Scientist: The target is the bacterial RNA-binding protein YhbY.

Target sequence: MKLSSKQRKYLETLAHDLEPMVRIGKGGVTPTLIQSVIDNLKAQELVKVKILDNASVEKEDVADVLVEHADCTLVRIIGRVLILFRPKDEEKKRRIVLPADHEAD

Starting minibinder sequence: GREEEAAAIVREFVRRAQQIPEEDLLELLRGGAFFEFSKAYRAARRAGSDLLTDEDREIAERMLRAMRDELHQ

The two are predicted to dock like this:
């Protein structure tokens, strides 16, 4: 899914007050952790994942793996926090409505 | 460099896939090897040159797809 700059900013604003629901520590990124990310995305559509200081993983690698295997979009990386977005398949069930993409105005 | 190291990791995984039962290999992926393997495969493919044979790619993609299917049941 491609997000415009306006849409990314809107999602960042919504994410500002969210708590990280998934934390990556010494265990790194396992399939069990990825499943937790998937479950949270299915429930909330917008999820923060925090890479703890004791994790030995690179944030860009984590983002690439999660985008690929949790079927989500990277909104932004802020410090050691990844903001991930996956809208519900059924439009009527979506909690987050993205602003219209009118950058050319 | 990083791309050559990534290809070596993928080739080692493919070699093991030919030598041990698939269930044991999937258990390694469940235990933490999945992240390093997924990262290595992505880096090797991103290199633009073909550091992997077509057979290596096919086996690697099959195993990653099997793990993804488990994640999205």
């Amino acid at each position: 899914m491609k997000l415009s700059s306006k849409q990314r900013k809107y999602l960042e604003t919504l994410a500002h007050d969210l708590e990280p629901m998934v934390r990556i520590g010494k265990g790194g990124v396992t399939p069990t952790l990825i499943q937790s990310v998937i479950d949270n995305l299915k429930a909330q559509e917008l999820v923060k994942v925090k890479i703890l200081d004791n994790a030995s993983v690179e944030k860009e690698d984590v983002a690439d793996v999660l985008v690929e295997h949790a079927d989500c979009t990277l909104v932004r990386i802020i410090g050691r926090v990844l903001i991930l977005f996956r809208p519900k398949d059924e439009e009527k069930k979506r909690r987050i409505v993205l602003p219209a993409d009118h950058e050319a105005d | 460099g990083r791309e050559e190291e990534a290809a070596a990791i993928v080739r080692e995984f493919v070699r093991r896939a030919q030598q041990i039962p698939e269930e044991d290999l999937l258990e390694l992926l469940r235990g933490g090897a999945f992240f390093e393997f997924s990262k290595a495969y992505r880096a090797a493919r991103r290199a633009g040159s073909d550091l992997l044979t077509d057979e290596d790619r096919e086996i690697a993609e099959r195993m990653l797809r099997a793990m993804r299917d488990e994640l999205h049941q």

All structures and outcomes here come from computation, not laboratory measurement.

The first trial changes F to L at binder position 35. What happens?

Colleague: F35, in helix 3, rests against the target's V29, V57, D61, V62 and V65. The leucine version ranks lower, so the starting design remains the baseline. No reliable pose emerges, but leucine may be too small to cover this valine-rich patch.

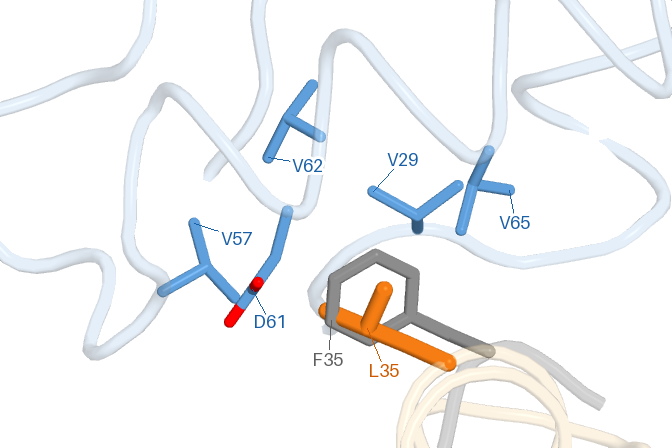
F to L at position 35 beside target V29, V57, D61, V62 and V65, with the old side chain gray, the new one orange and target residues blue. Each close-up shows one of several predicted models, with close polar atoms joined by dashes; the description keeps to bonds found in a majority of the models.

Scientist: What about its neighbor, F to Y at position 34?

Colleague: The binder's F34 touches target P31, I34 and H69. Tyrosine is predicted to bind worse, and we keep the baseline. Its placement is uncertain, though the added hydroxyl could crowd the site or become buried without a partner.

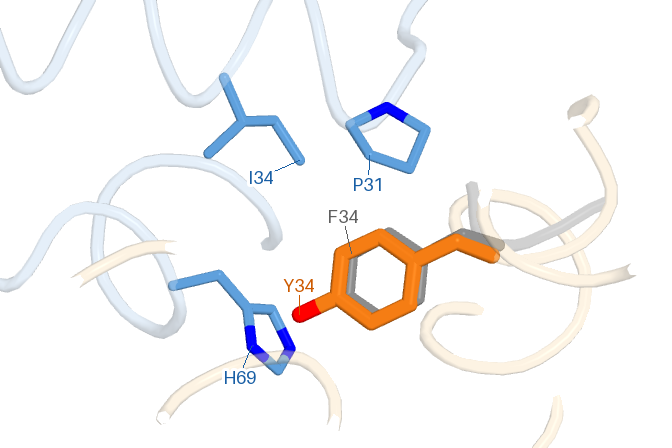
F to Y at position 34, with target P31, I34 and H69.

Scientist: In helix 4, how does H to A at position 72 fare?

Colleague: H72 lies against target I38, A70 and D71 and hydrogen-bonds to the backbone of H69. This substitution is predicted to be harmful and is dropped. There is no dependable structure, but alanine's methyl group cannot supply that hydrogen bond, which may be the cost.

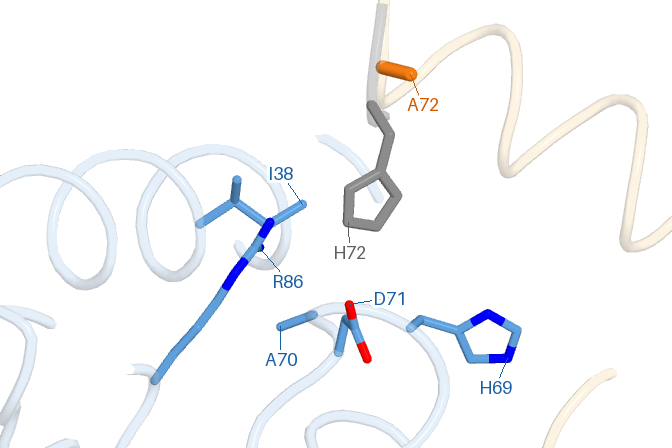
H to A at position 72, with target I38, H69, A70, D71 and R86.

Scientist: And L to F at position 71?

Colleague: L71 contacts target P31, I34 and Q35, with a backbone hydrogen bond to Q35. The ranking is essentially unchanged, so leucine stays. The ring keeps that bond and the P31 and I34 contacts, trading packing against Q35 for target I38 and H69. The gains and losses may cancel.

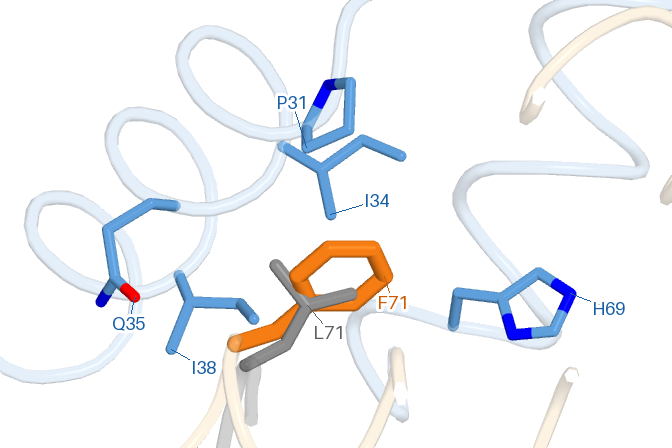
L to F at position 71, with target P31, I34, Q35, I38 and H69.

Scientist: What does K to W at position 39 do?

Colleague: K39, in helix 3, leans on target D61 and forms a salt bridge with it. Tryptophan ranks lower than the baseline and is set aside. The complex cannot be modelled with confidence, but a bulky neutral ring plausibly suits that acidic neighbor less than lysine does.

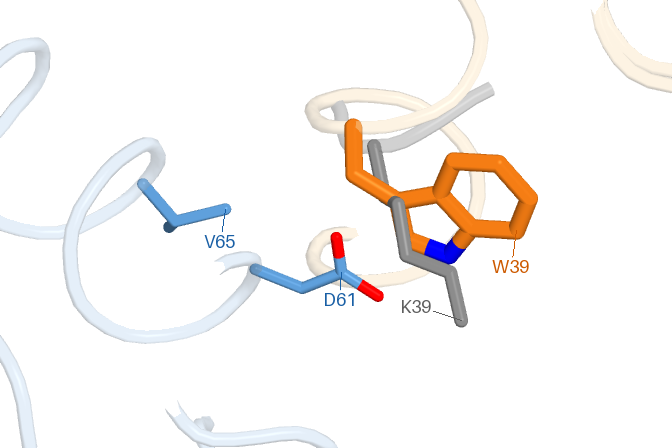
K to W at position 39, with target D61 and V65.

Scientist: Suppose we change F to W at position 34?

Colleague: That replaces the ring touching target P31, I34 and H69. Predicted binding is worse, and the baseline stands. The new contacts are unclear, though together with tyrosine this suggests there is little room for anything larger than phenylalanine.

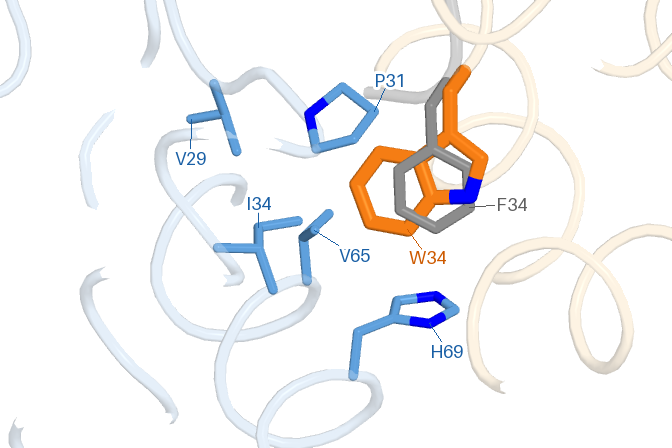
F to W at position 34, with target V29, P31, I34, V65 and H69.

Scientist: And F to L at position 34?

Colleague: We again start from phenylalanine against target P31, I34 and H69. Leucine ranks higher, and this design becomes the baseline. L34 touches only P31. Elsewhere, binder H72 gains a hydrogen bond to target R86, while binder R68 loses its salt bridge to target D71 and binder L71 stops packing against target Q35. A smaller nonpolar residue may let the helices settle more comfortably.

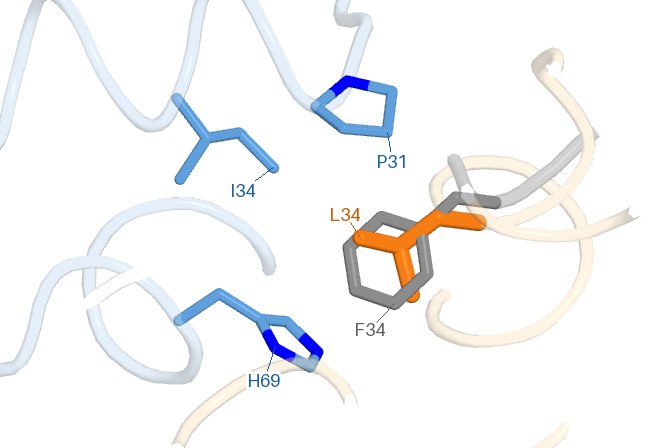
F to L at position 34, with target P31, I34 and H69.

Scientist: From that baseline, what comes of L to E at position 71?

Colleague: L71 sits against target P31 and I34. Glutamate is predicted to bind far worse, so we retain leucine. No trustworthy pose results, but placing a charge against these nonpolar side chains is probably costly.

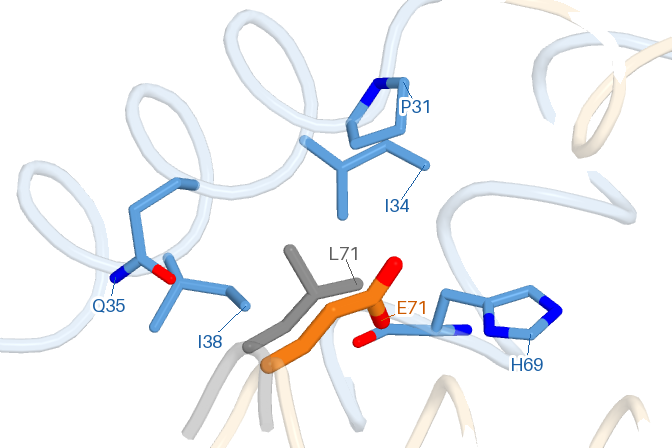
L to E at position 71, with target P31, I34, Q35, I38 and H69.

Scientist: How about M to E at position 67?

Colleague: M67, in helix 4, only grazes target P31. The variant ranks much lower and is discarded. Its arrangement is unresolved, and that faint contact hardly explains so large a drop. Perhaps a carboxylate here would be cut off from water.

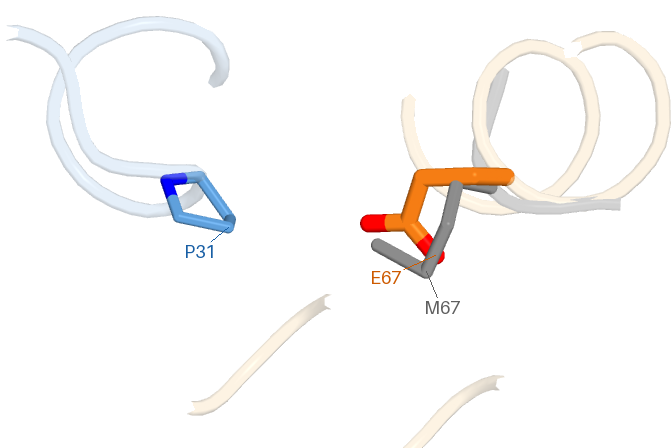
M to E at position 67, with target P31.

Scientist: What is the effect of H to N at position 72?

Colleague: In this baseline, H72 touches target I38 and A70 and hydrogen-bonds to R86. Asparagine is predicted to be helpful and joins L34 in the baseline. It keeps the I38 contact and R86 bond, gives up A70, and adds a hydrogen bond to the target's H69 backbone. Its compact amide can both donate and accept hydrogen bonds, which likely suits these partners in a way alanine cannot.

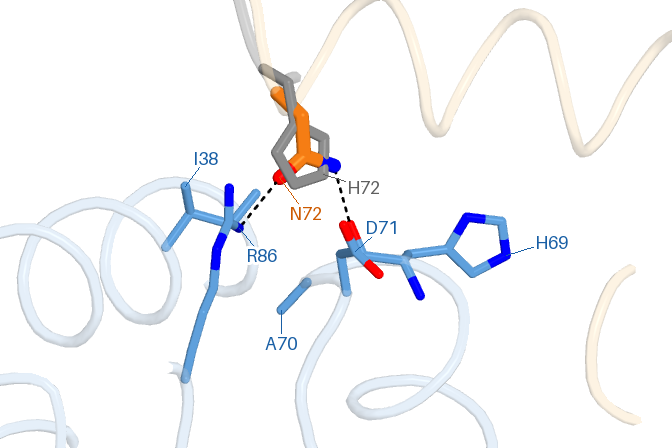
H to N at position 72, with target I38, H69, A70, D71 and R86.

Scientist: Where does F to E at position 35 land?

Colleague: F35 still covers target V29, V57, D61, V62 and V65. Glutamate ranks lower and is not kept. It touches only V29, also hydrogen-bonding to that residue's backbone. Binder K39 gains a salt bridge to target D61 and binder M67 packs against target P31, but binder R46 loses its bridge to target D64. The gains apparently cannot make up for uncovering the valines.

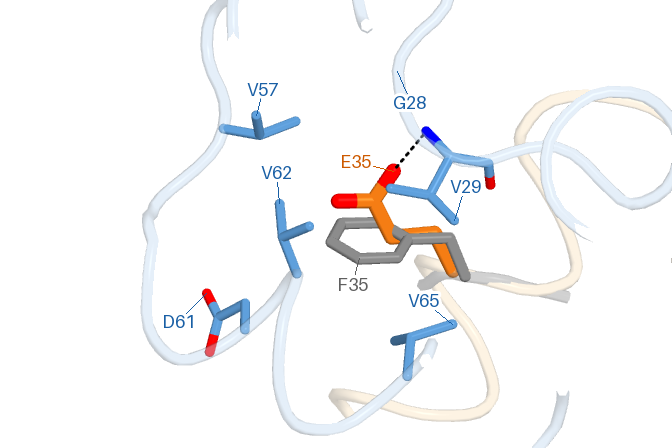
F to E at position 35, with target G28, V29, V57, D61, V62 and V65.

Scientist: And F to V at position 35?

Colleague: The same ring on the same valine-rich patch is replaced. Predicted binding is far worse, so phenylalanine stays. The variant has no reliable pose, but being nonpolar seems insufficient here. Valine, shorter than either leucine or glutamate, may lack the reach.

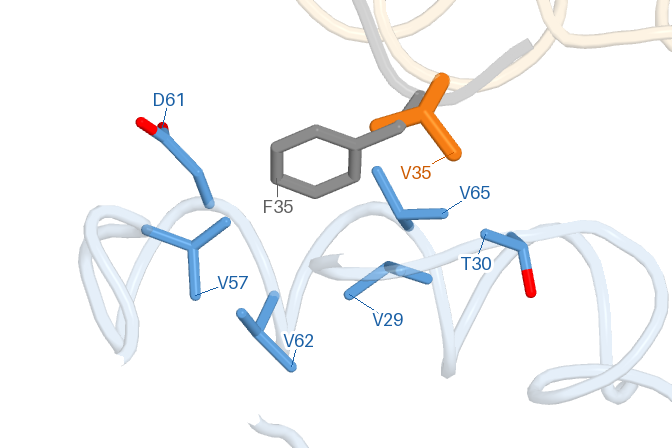
F to V at position 35, with target V29, T30, V57, D61, V62 and V65.

Scientist: What happens with R to K at position 68?

Colleague: The binder's R68, in helix 4, contacts target E68 and H69 and forms a salt bridge with that glutamate. Lysine is predicted to be harmless but no real gain, leaving the baseline unchanged. It touches target E68 and D71, hydrogen-bonds to the E68 backbone and moves the salt bridge to D71. Either acidic partner seems to serve.

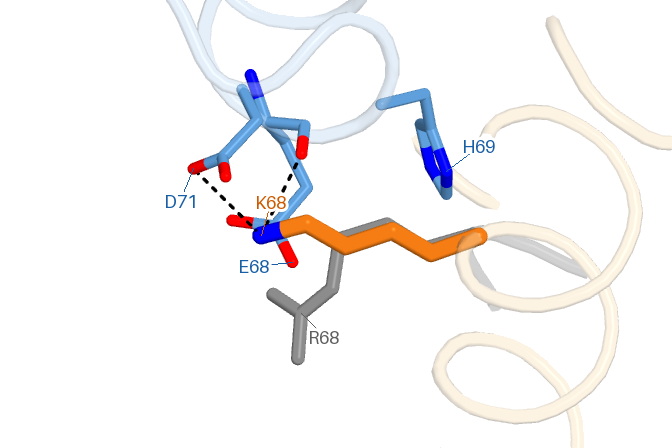
R to K at position 68, with target E68, H69 and D71.

Scientist: How does L to F at position 71 fare now that the binder carries L34 and N72?

Colleague: L71 touches target P31 and I34, and its backbone hydrogen-bonds to Q35. This time phenylalanine ranks lower, and leucine remains. The ring adds target I38 and H69, but the Q35 bond disappears and binder L34 loses contact with target P31. The intervening substitutions may have produced a fit less tolerant of extra bulk.

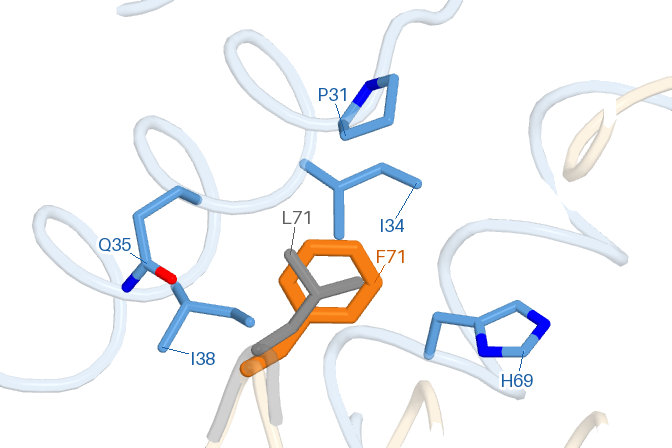
L to F at position 71, shown among target P31, I34, Q35, I38 and H69.

Scientist: What about L to T at position 71?

Colleague: The starting contacts are again target P31 and I34, plus the Q35 bond. Threonine is predicted to be very harmful and is dropped. Its contacts cannot be established, but it is probably too short and polar to replace leucine's packing.

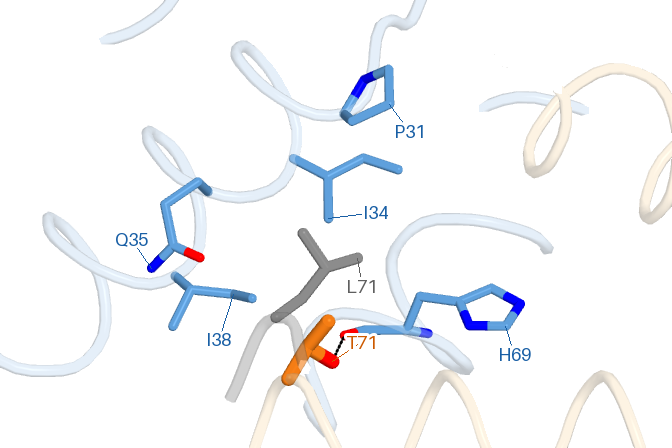
L to T at position 71, with target P31, I34, Q35, I38 and H69.

Scientist: Back in helix 3, what does S to D at position 38 do?

Colleague: The binder's S38 hydrogen-bonds to target H69. With aspartate the design is predicted to bind worse, so serine stays. D38 still bonds to H69 and also touches target V65, but binder R46 loses its salt bridge to target D64. That loss, or added negative charge near an acidic target helix, may be responsible.

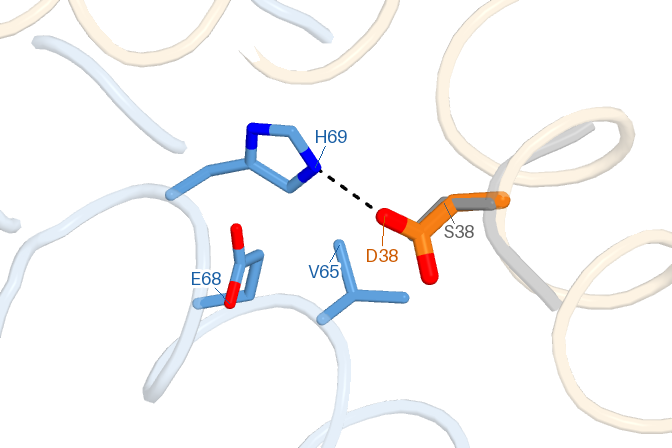
S to D at position 38, with target V65, E68 and H69.

Scientist: And L to I at position 71?

Colleague: Leucine has its contacts with target P31 and I34 and its backbone bond to Q35. Isoleucine ranks far lower, and the baseline holds. It touches target I34 and I38, losing both P31 and the Q35 bond. Since the two residues are isomers, shape is the likely cause: isoleucine, like threonine, branches right beside the backbone.

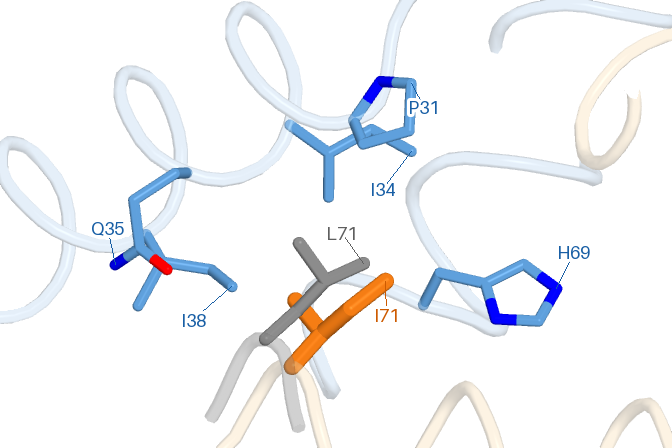
L to I at position 71, with target P31, I34, Q35, I38 and H69.

Scientist: How does S to K at position 38 compare?

Colleague: It replaces the serine bonded to target H69. The variant is predicted to bind much worse and is set aside, with no convincing pose of its own. Since both charges do poorly here, limited space is a plausible explanation.

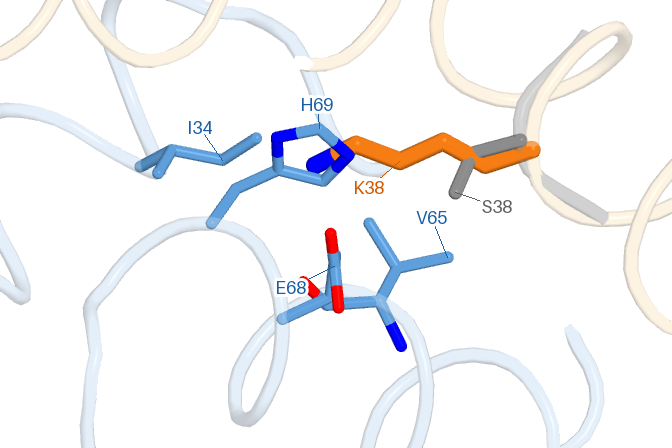
S to K at position 38, overlaid on the earlier design's pose, with target I34, V65, E68 and H69.

Scientist: What about R to E at position 30?

Colleague: R30 lies in a binder loop and just brushes target P31. Glutamate ranks far higher and enters the baseline. It too only brushes P31, while binder M67 now packs against that proline and binder S38 loses its hydrogen bond to target H69. These contacts do not explain so large a gain, though the charge reversal might alter how the loop sits.

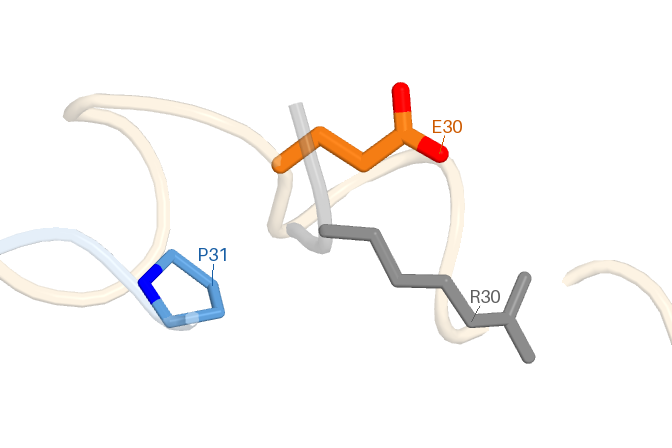
R to E at position 30, with target P31.

Scientist: Which design is best overall?

Colleague: The one combining R to E at position 30, F to L at position 34 and H to N at position 72. It ranks far higher than the start, and its interface is predicted with confidence.

Its sequence is: GREEEAAAIVREFVRRAQQIPEEDLLELLEGGALFEFSKAYRAARRAGSDLLTDEDREIAERMLRAMRDELNQ

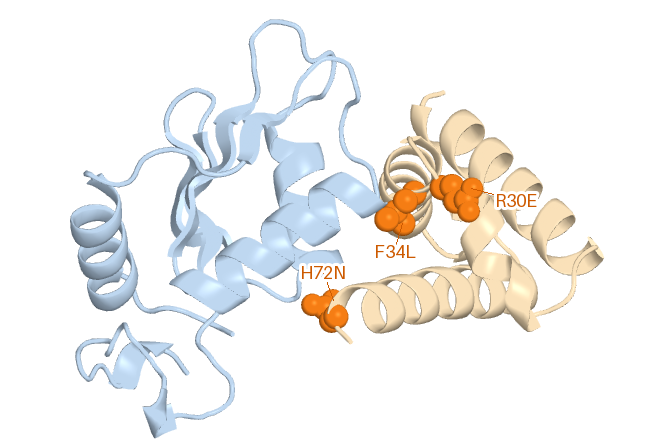
The final complex, with the target pale blue, the binder pale orange and side chains that differ from the start as orange spheres.

Scientist: So what does this target want from a binder?

Colleague: The predictions favor carefully shaped nonpolar contacts from helices 3 and 4. Binder F35 covers the target's valine patch, L71 fits against target P31 and I34, and binder L34 and M67 meet target P31 and H69.

Polar contacts surround them. Binder N72 hydrogen-bonds to the target's H69 backbone and R86, while binder K39, R42 and R46 face the target's acidic D61, D64 and E68. On the binder, position 68 accepts arginine or lysine, position 38 does best with the small serine among the residues tried, and position 30 prefers glutamate to arginine for unclear reasons.

The predictions argue against replacing the ring at binder position 35, enlarging 34, or putting charge at 38, tryptophan at 39, glutamate at 67 or alanine at 72. At 71 they favor keeping leucine, since even its isomer is predicted to bind far worse.